How does a small protein grip a surface crowded with carboxylates, which give up their water only at a cost? That is the problem posed by this site on the ribonuclease E inhibitor RraB from the Telluria group, where acidic side chains lie among nonpolar ones across strands, loops and a helix.

The target sequence is: MAVLNLVEVVVMYKRVETWPDDADGEVLRLLAESGFDFSAEVPIEFNVDVEEWPPGEALLAELRKHYDDVECVEAEDGDRFVQFVVTGRVSYDLVTSVQRAATELAAPFGGWCDSWGANA

The starting design, a 70-residue helical minibinder, is: PSREELRRLLIEARLRVYREKGMQPVYALRIANRELYREFRDDPEAQEEIIEILRELKREIEEAYEAAQQ

Co-folded model of the target and the binder:
């Protein structure tokens, strides 16, 4: 192993060290272990669960004020949620702030943002 | 298959999907549930149980997630 590989290990270690021990931090650590490029701007999917289906137009309108690509997803397995996409660099601050903001927007309608994923 | 067996299969499938990177536990659960649902396409009663188990497991994960934020 060359000296450059040692530097790469140190950079990865510092990144992992700054992420909290929670579900979002755990996913970020898994991405880092797989060699995910955190400097790339990628589409990040966020899923909003709702108590009632189909979601009311007011919820959809509120989400569309803030986010692009708001779609109602209804899978063959009966899973149903509202999904939107934010393109950006995956970071703890980005994913947690978006989840929190979307949950605040959805809460009056019985919704909350329960998950995210990035396709690299 | 019993509800307990379906629940165990779903949890195991979620763990496999979770080891595939880029997804939170709830998102991994959604993918695993869809895969299991497709495997039982010839057993509508099992499919109905799978849907109900999804809702139950999501609630449990959500509660654990909120507790960890204290």

All structures here, and all verdicts on binding, are computed rather than measured. Each round edits the best design so far, called the template, and is compared with it.

How would Arg30Ala change the binder's engagement with the target? It is predicted to weaken engagement. Arg30, on the binder's second helix, forms salt bridges with target Asp79 and Asp114 and rests against Phe81. Alanine offers neither charge nor reach, and the variant has no reliable bound arrangement.

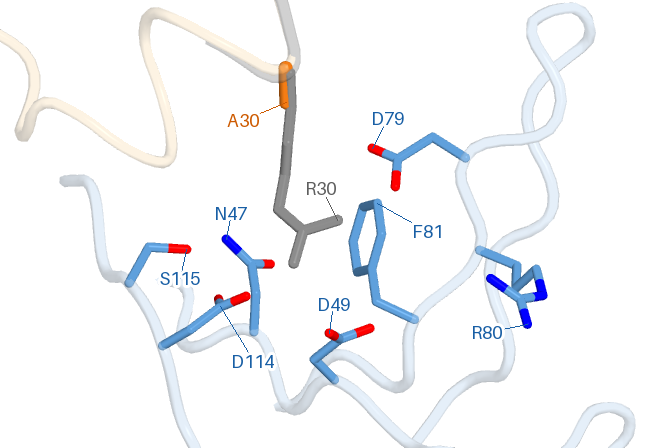
Arg30Ala is overlaid on the template's pose, with the old side chain gray, the new one orange and target residues, including Asp79, Phe81 and Asp114, blue. Each close-up shows one of several predicted models, with close polar atoms joined by dashes; only those that persist from model to model count as bonds in the text.

What happens to binding when the binder carries Tyr27Ala? Predicted binding deteriorates. Tyr27, also on the second helix, hydrogen-bonds to target Glu45 and lies against Trp116 and Gly117. Removing both ring and hydroxyl plausibly explains why this variant cannot be placed with confidence.

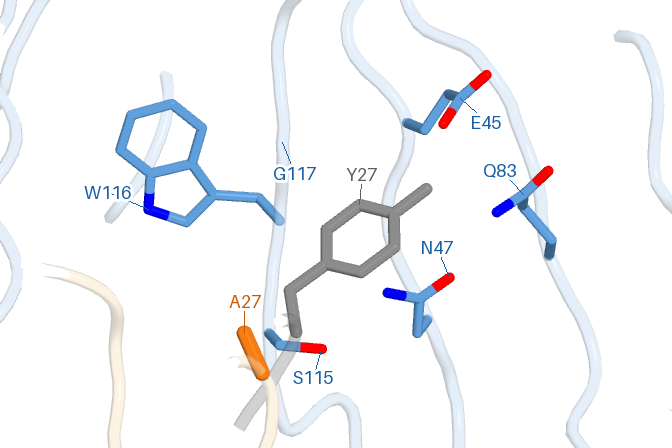
Tyr27Ala is shown with target Glu45, Trp116 and Gly117.

How does Arg30Ile compare with the template? It is expected to underperform. No dependable complex emerges, which suggests that nonpolar bulk cannot replace arginine's pairing with the target's aspartates.

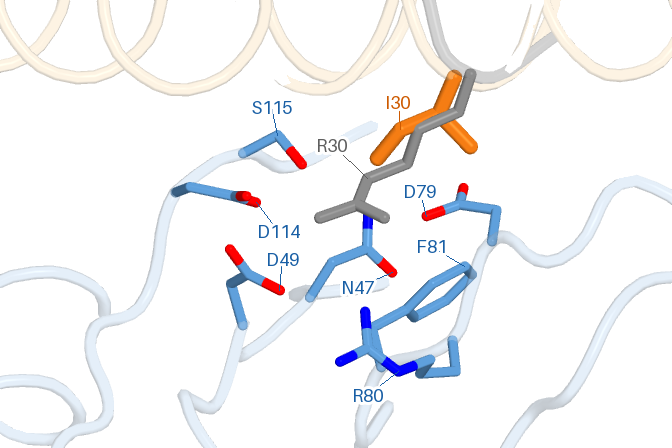
Arg30Ile is overlaid on the template's pose beside target Asp79, Phe81 and Asp114.

How does Tyr27Arg change affinity? It lowers predicted affinity, and the binder's placement becomes uncertain. Arginine could in principle pair with target Glu45, but tyrosine's ring seems better suited to the surface at Trp116 and Gly117.

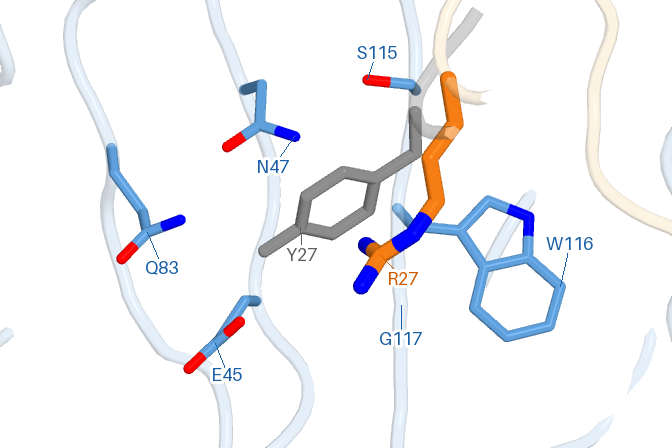
Tyr27Arg appears beside target Glu45, Trp116 and Gly117.

How would Tyr65Leu change engagement? Modelled engagement weakens. Tyr65, on the binder's third helix, leans on target Ala23, whereas the leucine variant yields no trustworthy pose. Leucine may lack the necessary reach or polar tip. The starting design remains the template.

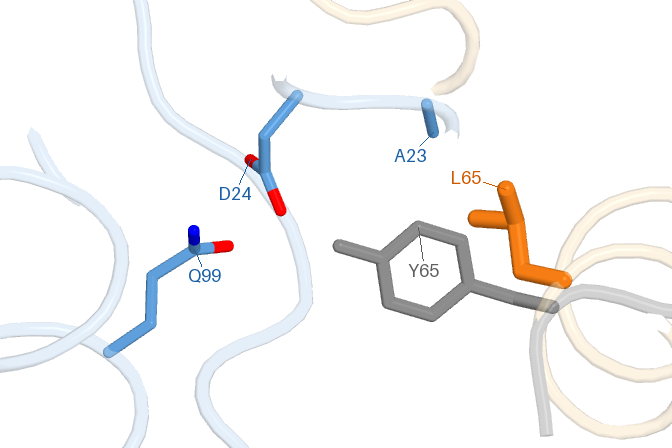
Tyr65Leu is shown with target Ala23, Asp24 and Gln99.

What happens to binding with Gln69Arg? Predicted binding improves, and the edit is carried forward. Near the end of the third helix, glutamine makes no lasting contact, while arginine just grazes target Asp22 and Asp24, perhaps drawn by their charge. Elsewhere, binder Tyr65 gains a hydrogen bond to target Glu26, and binder Lys58 takes up packing against target Asp114 as binder Val26 loses it.

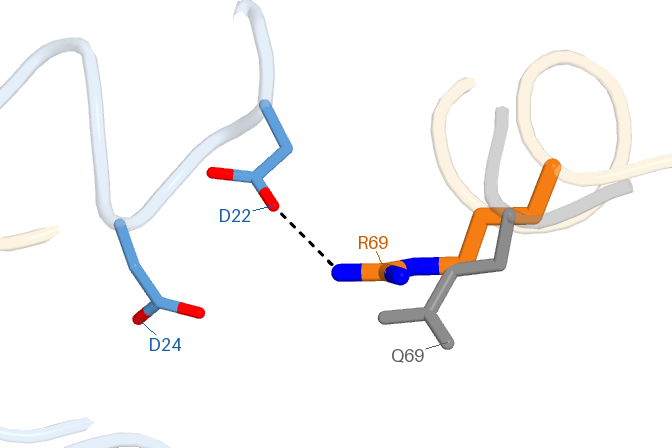
Gln69Arg appears with target Asp22 and Asp24.

How does Tyr18His fare against the template? It is predicted to outperform it, and becomes the new template. On the first helix, tyrosine hydrogen-bonds to target Glu26 and touches Leu30; histidine nestles against both without that bond. The benefit may be indirect, since binder Tyr27 now packs against target Glu45 and binder Arg30 adds a hydrogen bond to target Ser115.

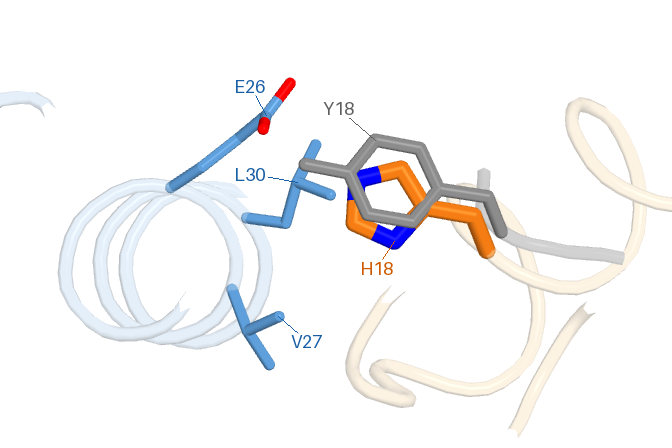
Tyr18His is shown with target Glu26, Val27 and Leu30.

How does Arg30Met change affinity? It sharply lowers computed affinity, leaving no convincing bound structure. Methionine is long and flexible but cannot reproduce the salt bridges to target Asp79 and Asp114, so length alone appears insufficient.

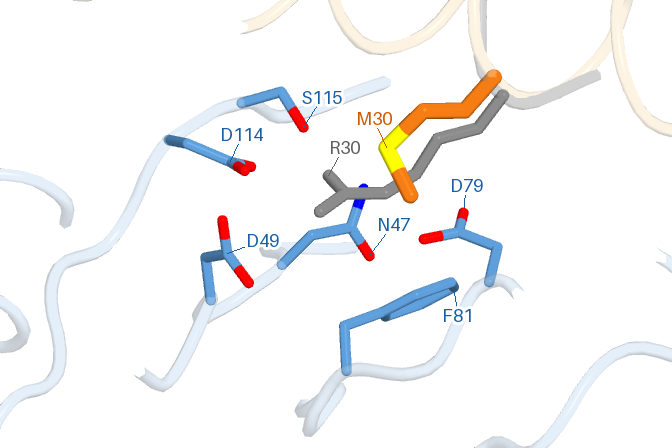
Arg30Met is overlaid on the template's pose near target Asp79, Asp114 and Ser115.

How would Met23Val and Leu54Phe together change engagement? They strengthen modelled engagement, and both are kept. In the loop after the first helix, methionine only brushes target Val27, Trp116 and Gly117, whereas valine settles against Gly117. On the third helix, phenylalanine contacts target Asp79, as leucine does. Binder Gln24 gains hydrogen bonds to target Gln99 and the Ser115 backbone, while binder Tyr27 and Lys58 lose packing against target Glu45 and Asp114, respectively. Neither edit is tested alone, so neither can claim the credit.

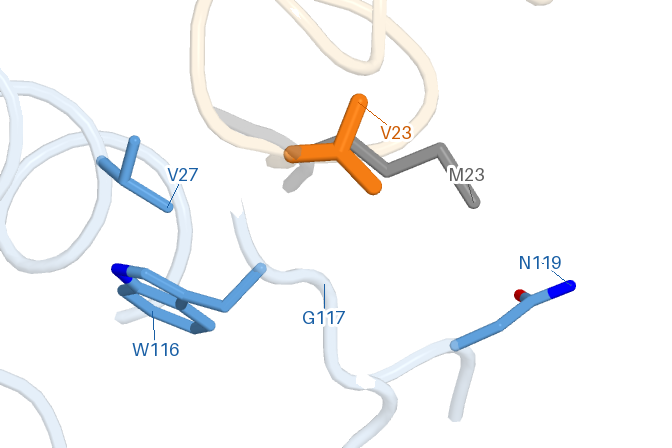
Met23Val appears with target Val27, Trp116 and Gly117.

What happens to binding when the binder carries Ala68His? Predicted binding stays about level, so the template keeps alanine. That third-helix residue has no steady partner, while histidine touches target Asp21 and hydrogen-bonds to its backbone. The added contacts bring no evident benefit and do not explain the tie.

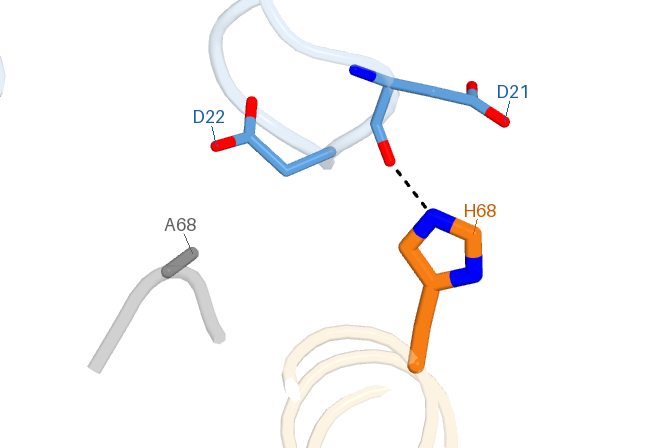
Ala68His is shown near target Asp21 and Asp22, with the template overlaid on the new pose.

How does Gln24Ser compare with the template? It is expected to do better, and is carried forward. The loop glutamine reaches target Asp24, Val27, Gln99, Ser115 and Trp116. Serine keeps only the packing against Ser115 and the hydrogen bonds to the Trp116 backbone, but binder Gly22 gains a backbone-to-backbone bond with target Ala118. Serine may let the loop fit the target's strand more closely.

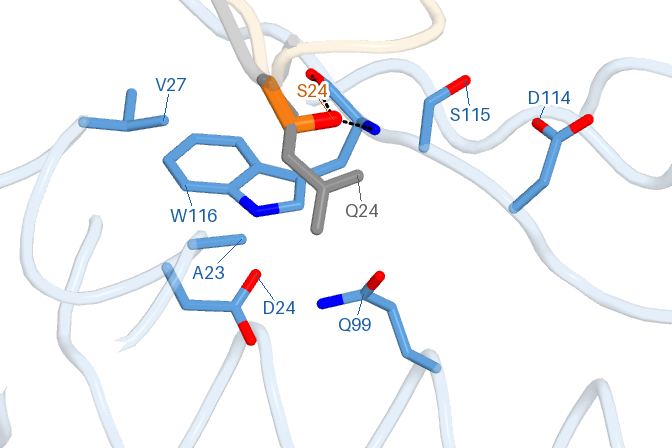
Gln24Ser appears with target Asp24, Gln99, Ser115 and Trp116.

How does Ile51Pro change affinity? Predicted affinity is roughly unchanged, and isoleucine stays. On the third helix, it rests against target Asp77, which proline only skims, and the variant loses the hydrogen bond from binder Tyr37 to the target's Glu76 backbone. Proline often disrupts helices, but this position seems tolerant.

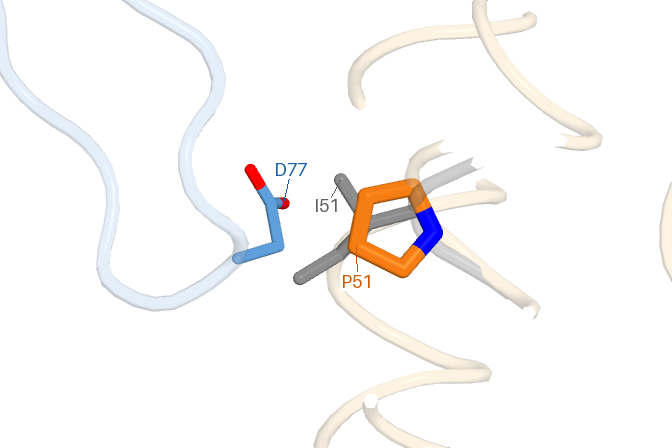
Ile51Pro is shown beside target Asp77.

How would Ser24Asn change engagement? It is predicted to weaken engagement greatly. Asparagine touches target Ser115 and Trp116 but loses serine's hydrogen bonds to the Trp116 backbone. The bond between binder Gly22 and target Ala118 also goes, as does the packing of binder Pro25 and Arg38. Since the larger glutamine supports the Trp116 bonds, side-chain geometry is a likelier cause than size alone.

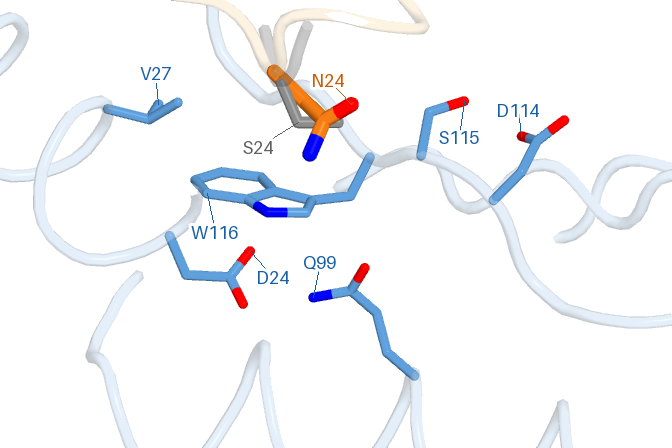
Ser24Asn appears with target Asp114, Ser115 and Trp116.

What happens to binding with Arg30Asp and Ile31Val together? Predicted binding deteriorates severely. Aspartate replaces arginine's salt bridges with a like charge near target Asp79, and new bridges to Asp79 from binder Arg34 and Lys58 do not rescue the design. Binder Gly22, Val26 and Tyr37 also lose contacts. Neither residue at binder position 31 steadily touches the target, so charge reversal is the likelier cause, though this round does not isolate it.

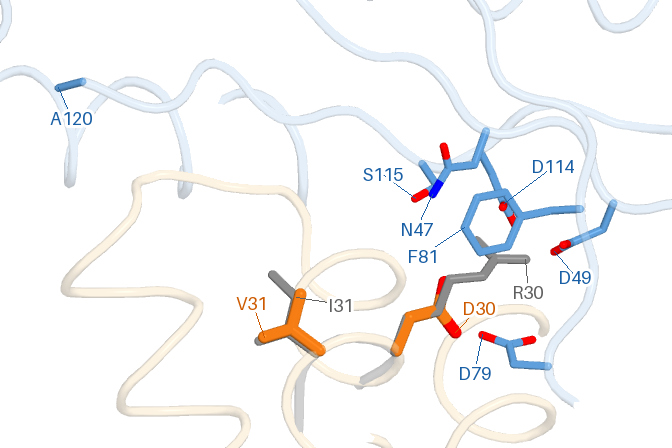
Arg30Asp and Ile31Val are shown with target Asp79, Phe81 and Asp114.

How does Tyr37Arg fare against the template? It is predicted to fall far short. This second-helix tyrosine lies against target Glu76 and Asp77 and hydrogen-bonds to the Glu76 backbone. Arginine bonds to both backbones but packs only against Asp77, and binder Arg34 and Arg38 lose their salt bridges to these residues. Another arginine may crowd or repel its positive neighbors.

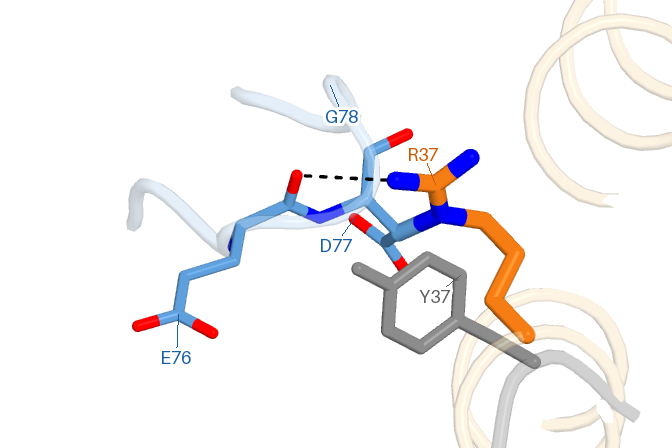
Tyr37Arg appears with target Glu76, Asp77 and Gly78.

How does Arg30Pro change affinity? Computed affinity drops steeply, and no pose is credible. Proline cannot supply arginine's links to target Asp79, Asp114 and Ser115, and it may also distort the second helix.

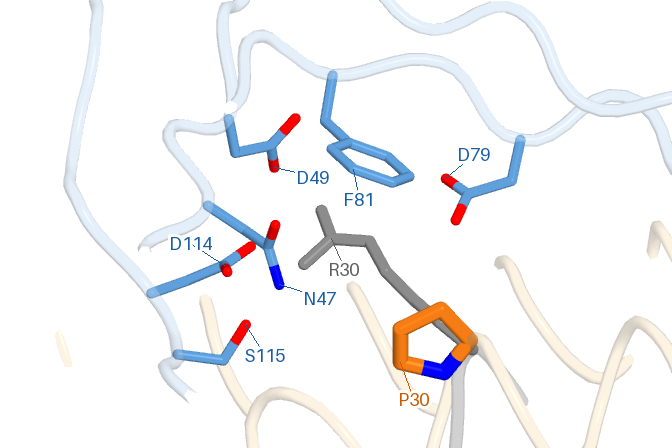
Arg30Pro is overlaid on the template's pose near target Asp79, Asp114 and Ser115.

The best design overall carries Tyr18His, Met23Val, Gln24Ser, Leu54Phe and Gln69Arg. It has a confidently modelled interface and is predicted to bind far better than the start.

Its sequence is: PSREELRRLLIEARLRVHREKGVSPVYALRIANRELYREFRDDPEAQEEIIEIFRELKREIEEAYEAARQ

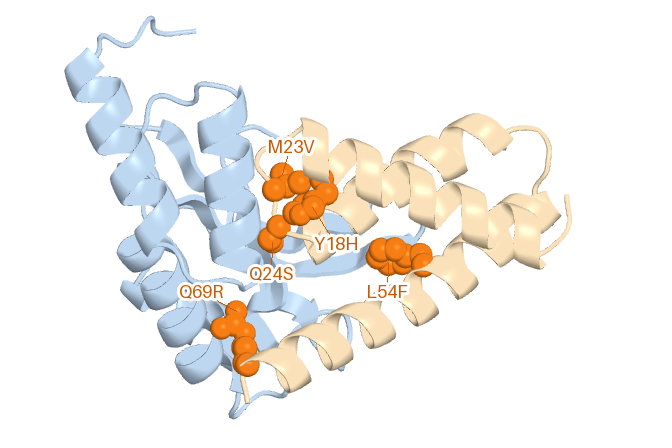
The whole final complex shows the target in pale blue and the binder in pale orange, with side chains that differ from the start as orange spheres.

The predictions favor a binder anchored by Arg30, whose long, positive side chain spans target Asp79 and Asp114. Around it they favor tyrosines at binder positions 27, 37 and 65, each combining packing with hydrogen bonding, and a serine at 24 that lets the loop pair with the target's backbone at Trp116 and Ala118. Histidine at 18 suits the target's helix, arginine at 69 suits the nearby acidic patch, and valine at 23 and phenylalanine at 54 are supported only as a pair. The predictions argue against nonpolar or acidic replacements at 30, alanine at 27, asparagine at 24 and leucine at 65. Even on this acidic target, they disfavor trading the tyrosines at 27 or 37 for arginine.